Engineer: Which surface of the target does the binder cover?

Analyst: The target is a DUF7683 domain-containing protein from Gammaproteobacteria, and the antibody Fv covers a strand, one face of a helix and the following loop. All structures and outcomes here are computed, not measured.

Engineer: The target sequence is: MTHVIYAFDRSTEALIFEVPISAENIEQLRVIMKWNDAEDELYGYDLDFQQLAQLETLTGKYFYDPQYDYQLASYGN

The starting Fv is: VH: EVQLQESGPSLVKPSQTLSLTCSVTGDSISDIFWSWIRKFPGNKLEYMGYIVYTGVTSYHPSLKSRISITRDTSKNQHYLQLSSVTTEDTATYYCANGHPAYWGEGTLVTVSA VL: DIVLTQSPATLSVTPGDSVSLSCRASQSVSFYLHWYQQKSHESPRLLIKYASILESGIPSRFSGSGSGTDFTLSINSVETEDFGMYFCQQIKSPPKTFGGGTKLEIK

Numbering runs sequentially along each chain. HC and LC mark the binder's heavy and light chains, and unprefixed residues are the target's. How does HC Ile32Asn/Ser58Thr fare?

Analyst: It ranks far below the start, our reference. HC Ile32 in CDR-H1 nestles against Phe17, Val19 and Phe63, while HC Ser58 only grazes Gln67. The new design has no reliable pose. A polar amide probably suits that hydrophobic patch poorly, though the swaps are not separated.

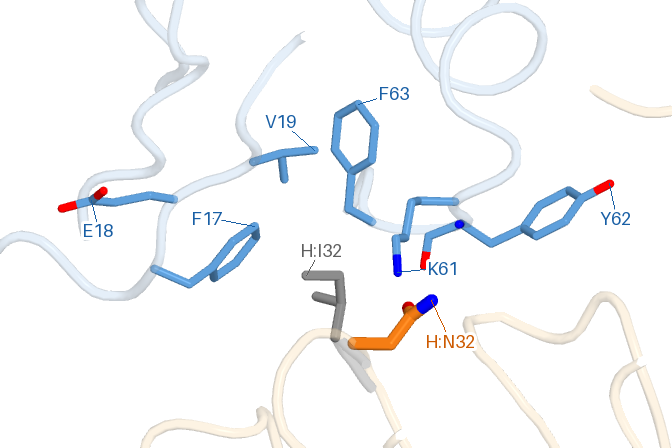
HC Ile32Asn near Phe17, Val19 and Phe63, with the old side chain gray, the new one orange and target residues blue. Only one of the repeated predictions is pictured each time, with dashes for its possible hydrogen bonds; the text follows the consensus of the predictions, so the two can differ.

Engineer: What about HC Ile32Met/LC Tyr50Leu?

Analyst: The calculation disfavors it. Methionine keeps the same hydrophobic partners. LC Tyr50 in CDR-L2 lies against Phe49, Ala53, Glu56 and Tyr64 and hydrogen-bonds to Glu56, whereas leucine reaches only Ala53. Losing that ring and hydroxyl is the likelier cost.

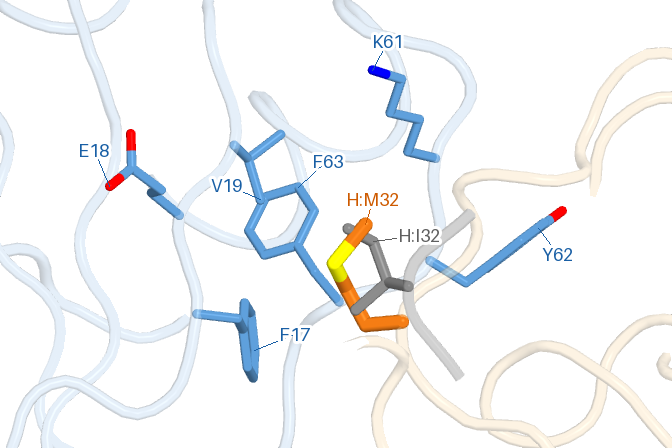
HC Ile32Met beside Phe17, Val19 and Phe63.

Engineer: And HC Phe33His/Tyr102Phe?

Analyst: That ranks lower. Histidine at HC 33 keeps Phe17 and Phe63 but loses Tyr68, and HC Phe102 still rests on Tyr62. A smaller, more polar ring may suit these aromatic neighbors less, but either swap could be responsible.

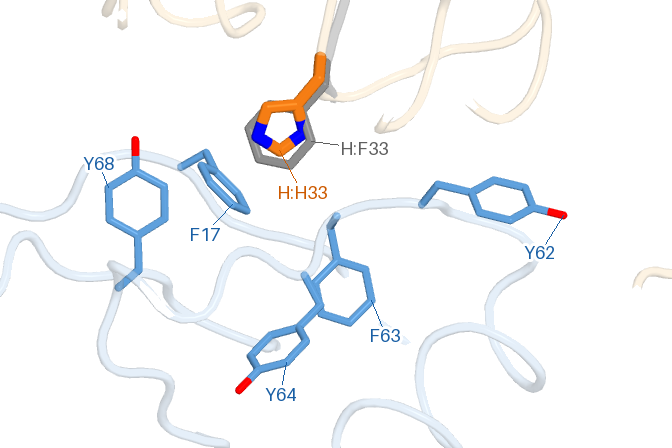
HC Phe33His among Phe17, Phe63 and Tyr68.

Engineer: What does HC His99Tyr/LC Lys96Arg do?

Analyst: It is favored and becomes the reference. HC His99 in CDR-H3 touches Asp65; tyrosine instead lies against Glu56 and Tyr62 and hydrogen-bonds to Glu56. LC Arg96 preserves the salt bridge with Asp65, while LC Lys49 loses its bridge with Glu56. The tyrosine's new contacts plausibly help, though arginine may contribute too.

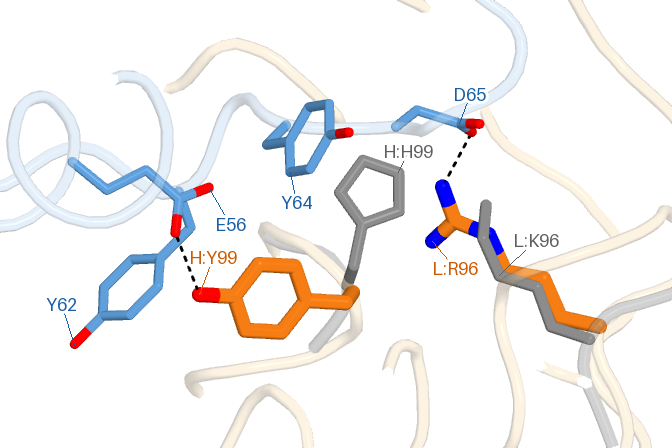
HC His99Tyr/LC Lys96Arg with Glu56, Tyr62 and Asp65.

Engineer: How about HC Gly98Ser alone?

Analyst: It ranks higher, so the reference now carries it too. Glycine hardly meets Tyr62, whereas serine packs against it and hydrogen-bonds to its backbone. The small polar side chain seems to secure CDR-H3 to the target's loop.

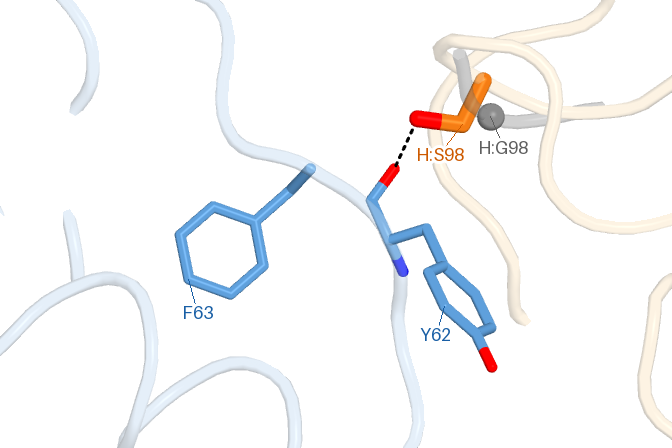
HC Gly98Ser beside Tyr62 and Phe63.

Engineer: And HC Tyr50Asn?

Analyst: The calculation strongly disfavors it. This CDR-H2 tyrosine hydrogen-bonds to Asp65, Gln67 and Tyr68. Asparagine, probably too short to reach, holds no stable contact, and several CDR-H1 contacts disappear as well.

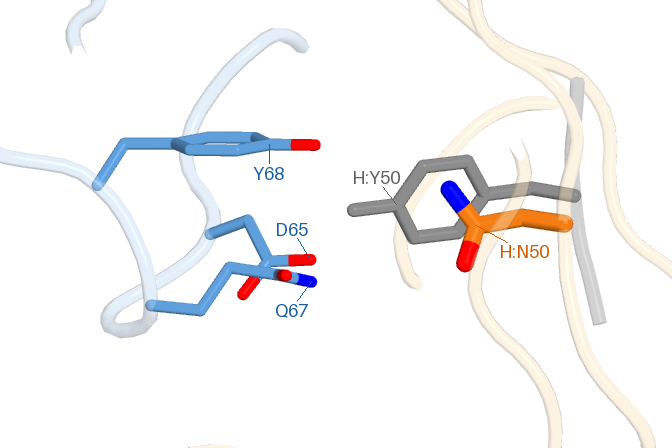
HC Tyr50Asn facing Asp65, Gln67 and Tyr68.

Engineer: What happens with HC Tyr53Ser?

Analyst: The ranking is essentially unchanged, and the reference stays. The tyrosine lies on Phe17 and hydrogen-bonds to the Glu18 backbone, while serine merely brushes Phe17. Those contacts appear dispensable here.

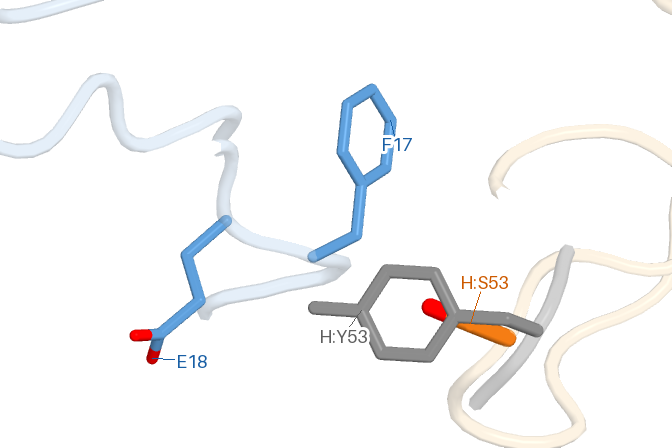
HC Tyr53Ser beside Phe17 and Glu18.

Engineer: Where does HC Phe33Tyr/LC Phe31Tyr land?

Analyst: It ranks higher and takes over as the reference. HC Tyr33 keeps Phe63 but gives up Phe17 and Tyr68, and LC Tyr31 in CDR-L1 sits on Phe49 as before. The salt bridge from LC Lys49 to Glu56 returns, but neither new hydroxyl has an evident target partner, so the contacts don't clearly explain the gain.

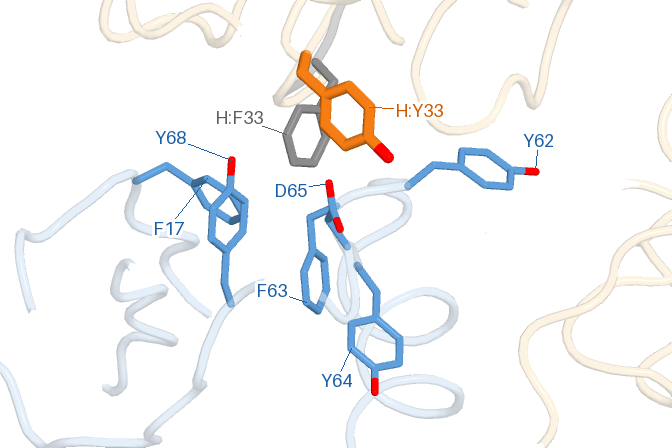
HC Phe33Tyr among Phe17, Phe63 and Tyr68.

Engineer: What of HC Ser28Phe/Ile32Lys?

Analyst: It ranks much lower. HC Ser28 only skims Gly60, but HC Ile32 contacts Phe17, Val19, Lys61 and Phe63. Neither replacement keeps a steady contact. A positive charge at a hydrophobic patch, near Lys61, is the likelier problem.

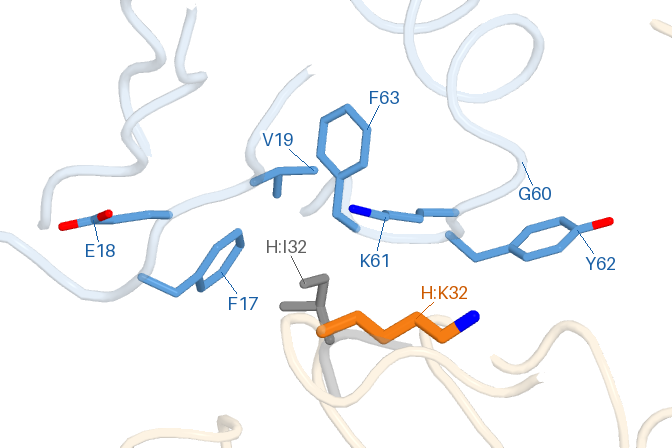
HC Ile32Lys near Phe17, Val19, Lys61 and Phe63.

Engineer: And HC Tyr50Glu/Ser98Asn?

Analyst: This pair is heavily disfavored. HC Asn98 retains serine's contacts with Tyr62. Glutamate at HC 50 trades hydrogen bonds to Asp65 and Tyr68 for one to Gln67, and brings its negative charge close to Asp65. Repulsion probably compounds the lost bonds.

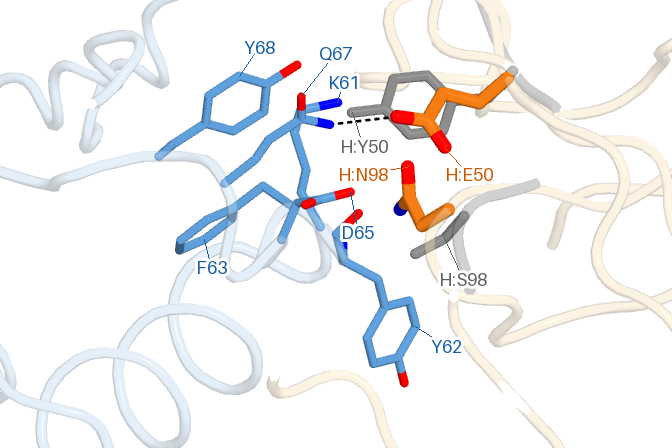
HC Tyr50Glu/Ser98Asn with Tyr62, Asp65, Gln67 and Tyr68.

Engineer: How does HC Tyr33Phe/Thr54Ser compare?

Analyst: It falls far below the reference. HC Phe33 regains Phe17 and Tyr68. HC Ser54 keeps the hydrogen bond to the Ile16 backbone but, lacking threonine's methyl, loses Phe17. The LC Lys49 bridge also goes. Either swap may be costly, and a ring with more neighbors evidently guarantees nothing.

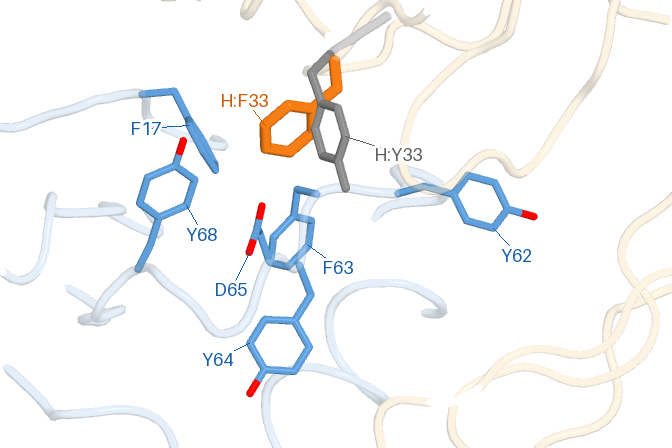
HC Tyr33Phe with Phe17, Phe63 and Tyr68.

Engineer: What about HC Tyr99Gly/LC Ile91Gly?

Analyst: The calculation ranks it far lower. HC 99 loses Glu56 and scarcely reaches Tyr62, while LC 91 in CDR-L3 goes from resting on Pro66 to grazing it. HC Tyr102 and LC Tyr32 also lose contacts with Tyr62 and Pro66, respectively. The glycines probably leave gaps and loosen both loops.

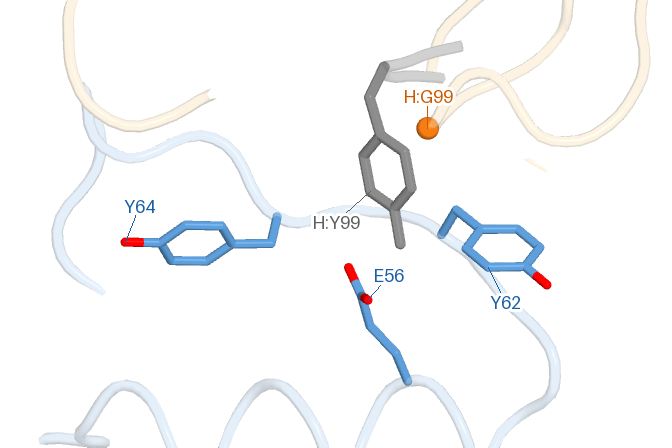
HC Tyr99Gly near Glu56, Tyr62 and Tyr64.

Engineer: And HC Val52Arg/Ser98Thr?

Analyst: It is strongly disfavored. In the reference, HC Val52 sits against Phe17 and HC Ser98 holds Tyr62; the new pose is too uncertain to read. A long, charged arginine may not fit against Phe17, but threonine could share the blame.

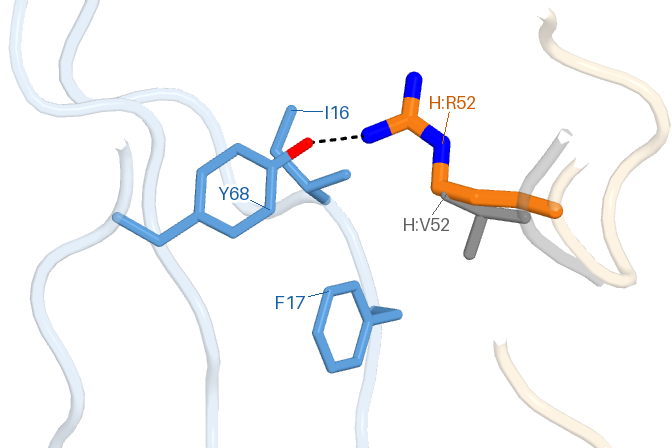
HC Val52Arg near Ile16, Phe17 and Tyr68.

Engineer: What does HC Asn97Thr/Ser98Thr give?

Analyst: A much lower rank. HC Thr98 keeps serine's contacts with Tyr62, HC 97 loses its faint touch there, and LC Glu55 no longer packs against that ring. These modest changes hardly explain the drop, though adjacent branched side chains might distort CDR-H3.

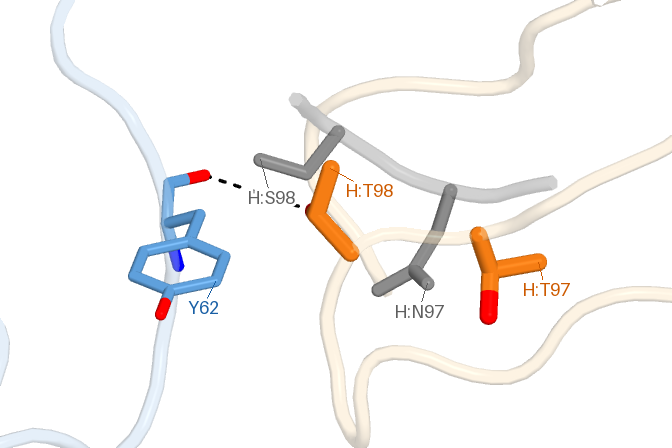
HC Asn97Thr/Ser98Thr near Tyr62, with the old binder laid onto the new pose.

Engineer: How about HC Tyr53Phe/LC Ile53Lys?

Analyst: The design ranks far lower. HC Phe53 stays on Phe17 without the bond to Glu18, but serine lost that bond harmlessly. Suspicion therefore falls on LC Lys53, which presses on Ala53 where isoleucine barely reached. Its charge may disturb nearby LC Lys49, whose bridge to Glu56 disappears.

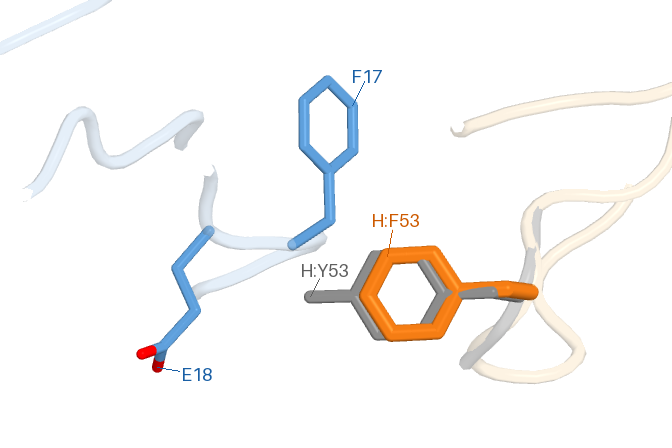
HC Tyr53Phe beside Phe17 and Glu18.

Engineer: And HC Tyr99Phe/LC Tyr31Phe?

Analyst: The calculation disfavors this by a wide margin. The rings still meet Tyr62 and Phe49, respectively, but HC Phe99 loses Glu56, hydrogen bond included, and the LC Lys49 bridge goes too. This suggests the HC Tyr99 hydroxyl matters, although two hydroxyls are removed together.

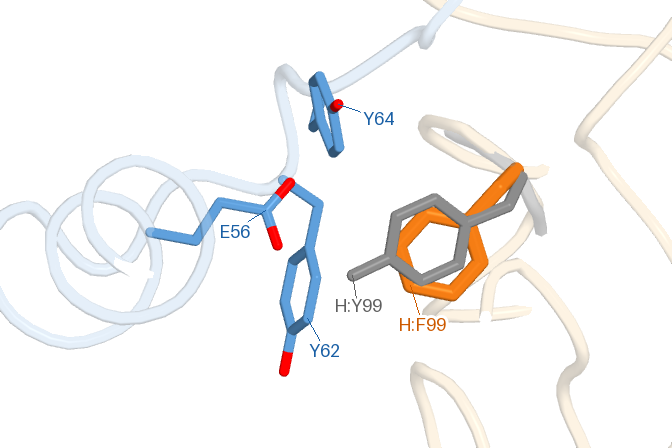
HC Tyr99Phe near Glu56, Tyr62 and Tyr64.

Engineer: What about HC Tyr33Asn/LC Lys92His?

Analyst: It ranks much lower. Asparagine only brushes Tyr62 and Phe63, where tyrosine lay against Phe63. LC 92 is marginal to Pro66 either way, so the missing ring is the more plausible cause.

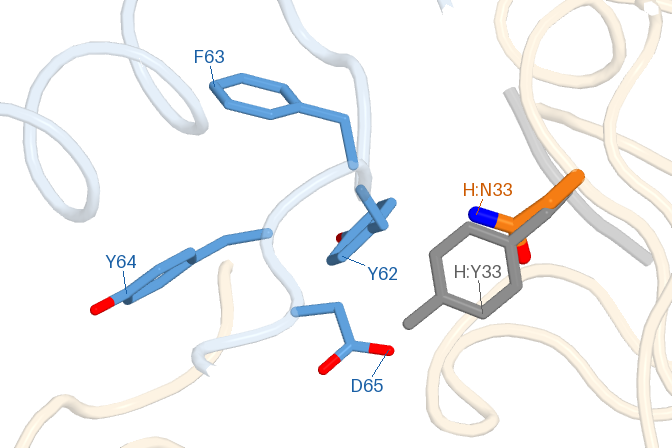
HC Tyr33Asn near Tyr62 and Phe63.

Engineer: Which design is best overall?

Analyst: The one carrying HC Phe33Tyr/Gly98Ser/His99Tyr and LC Phe31Tyr/Lys96Arg. It ranks far above the start, with a confidently predicted interface.

Its sequence is: VH: EVQLQESGPSLVKPSQTLSLTCSVTGDSISDIYWSWIRKFPGNKLEYMGYIVYTGVTSYHPSLKSRISITRDTSKNQHYLQLSSVTTEDTATYYCANSYPAYWGEGTLVTVSA VL: DIVLTQSPATLSVTPGDSVSLSCRASQSVSYYLHWYQQKSHESPRLLIKYASILESGIPSRFSGSGSGTDFTLSINSVETEDFGMYFCQQIKSPPRTFGGGTKLEIK

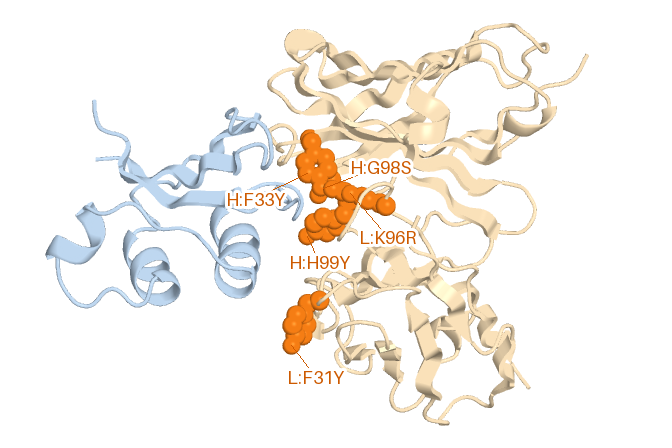
The whole final complex, with the target pale blue, the binder pale orange and side chains that differ from the start as orange spheres.

Engineer: So what does this target want from a binder?

Analyst: At Phe17, Val19 and Phe63, the predictions favor hydrophobic packing from HC Ile32 and HC Val52, with a large ring at HC 33. Around Tyr62 they favor a small hydrogen-bonding side chain, HC Ser98. They favor tyrosines at HC 99 and LC 50 to reach Glu56, and at HC 50 to reach Asp65 and Tyr68, with a positive LC 96 opposite Asp65. The best design also keeps LC Tyr31 and LC Tyr32 on Phe49 and LC Ile91 on Pro66, while HC 53 tolerates serine.

They disfavor polar or charged residues at the hydrophobic patch, an acid beside Asp65, and trimming the tyrosines that reach the target's acids. Only the serines at HC 98 and HC 53 and the asparagine at HC 50 rest on single swaps; the other preferences are inferred from paired swaps or modelled contacts.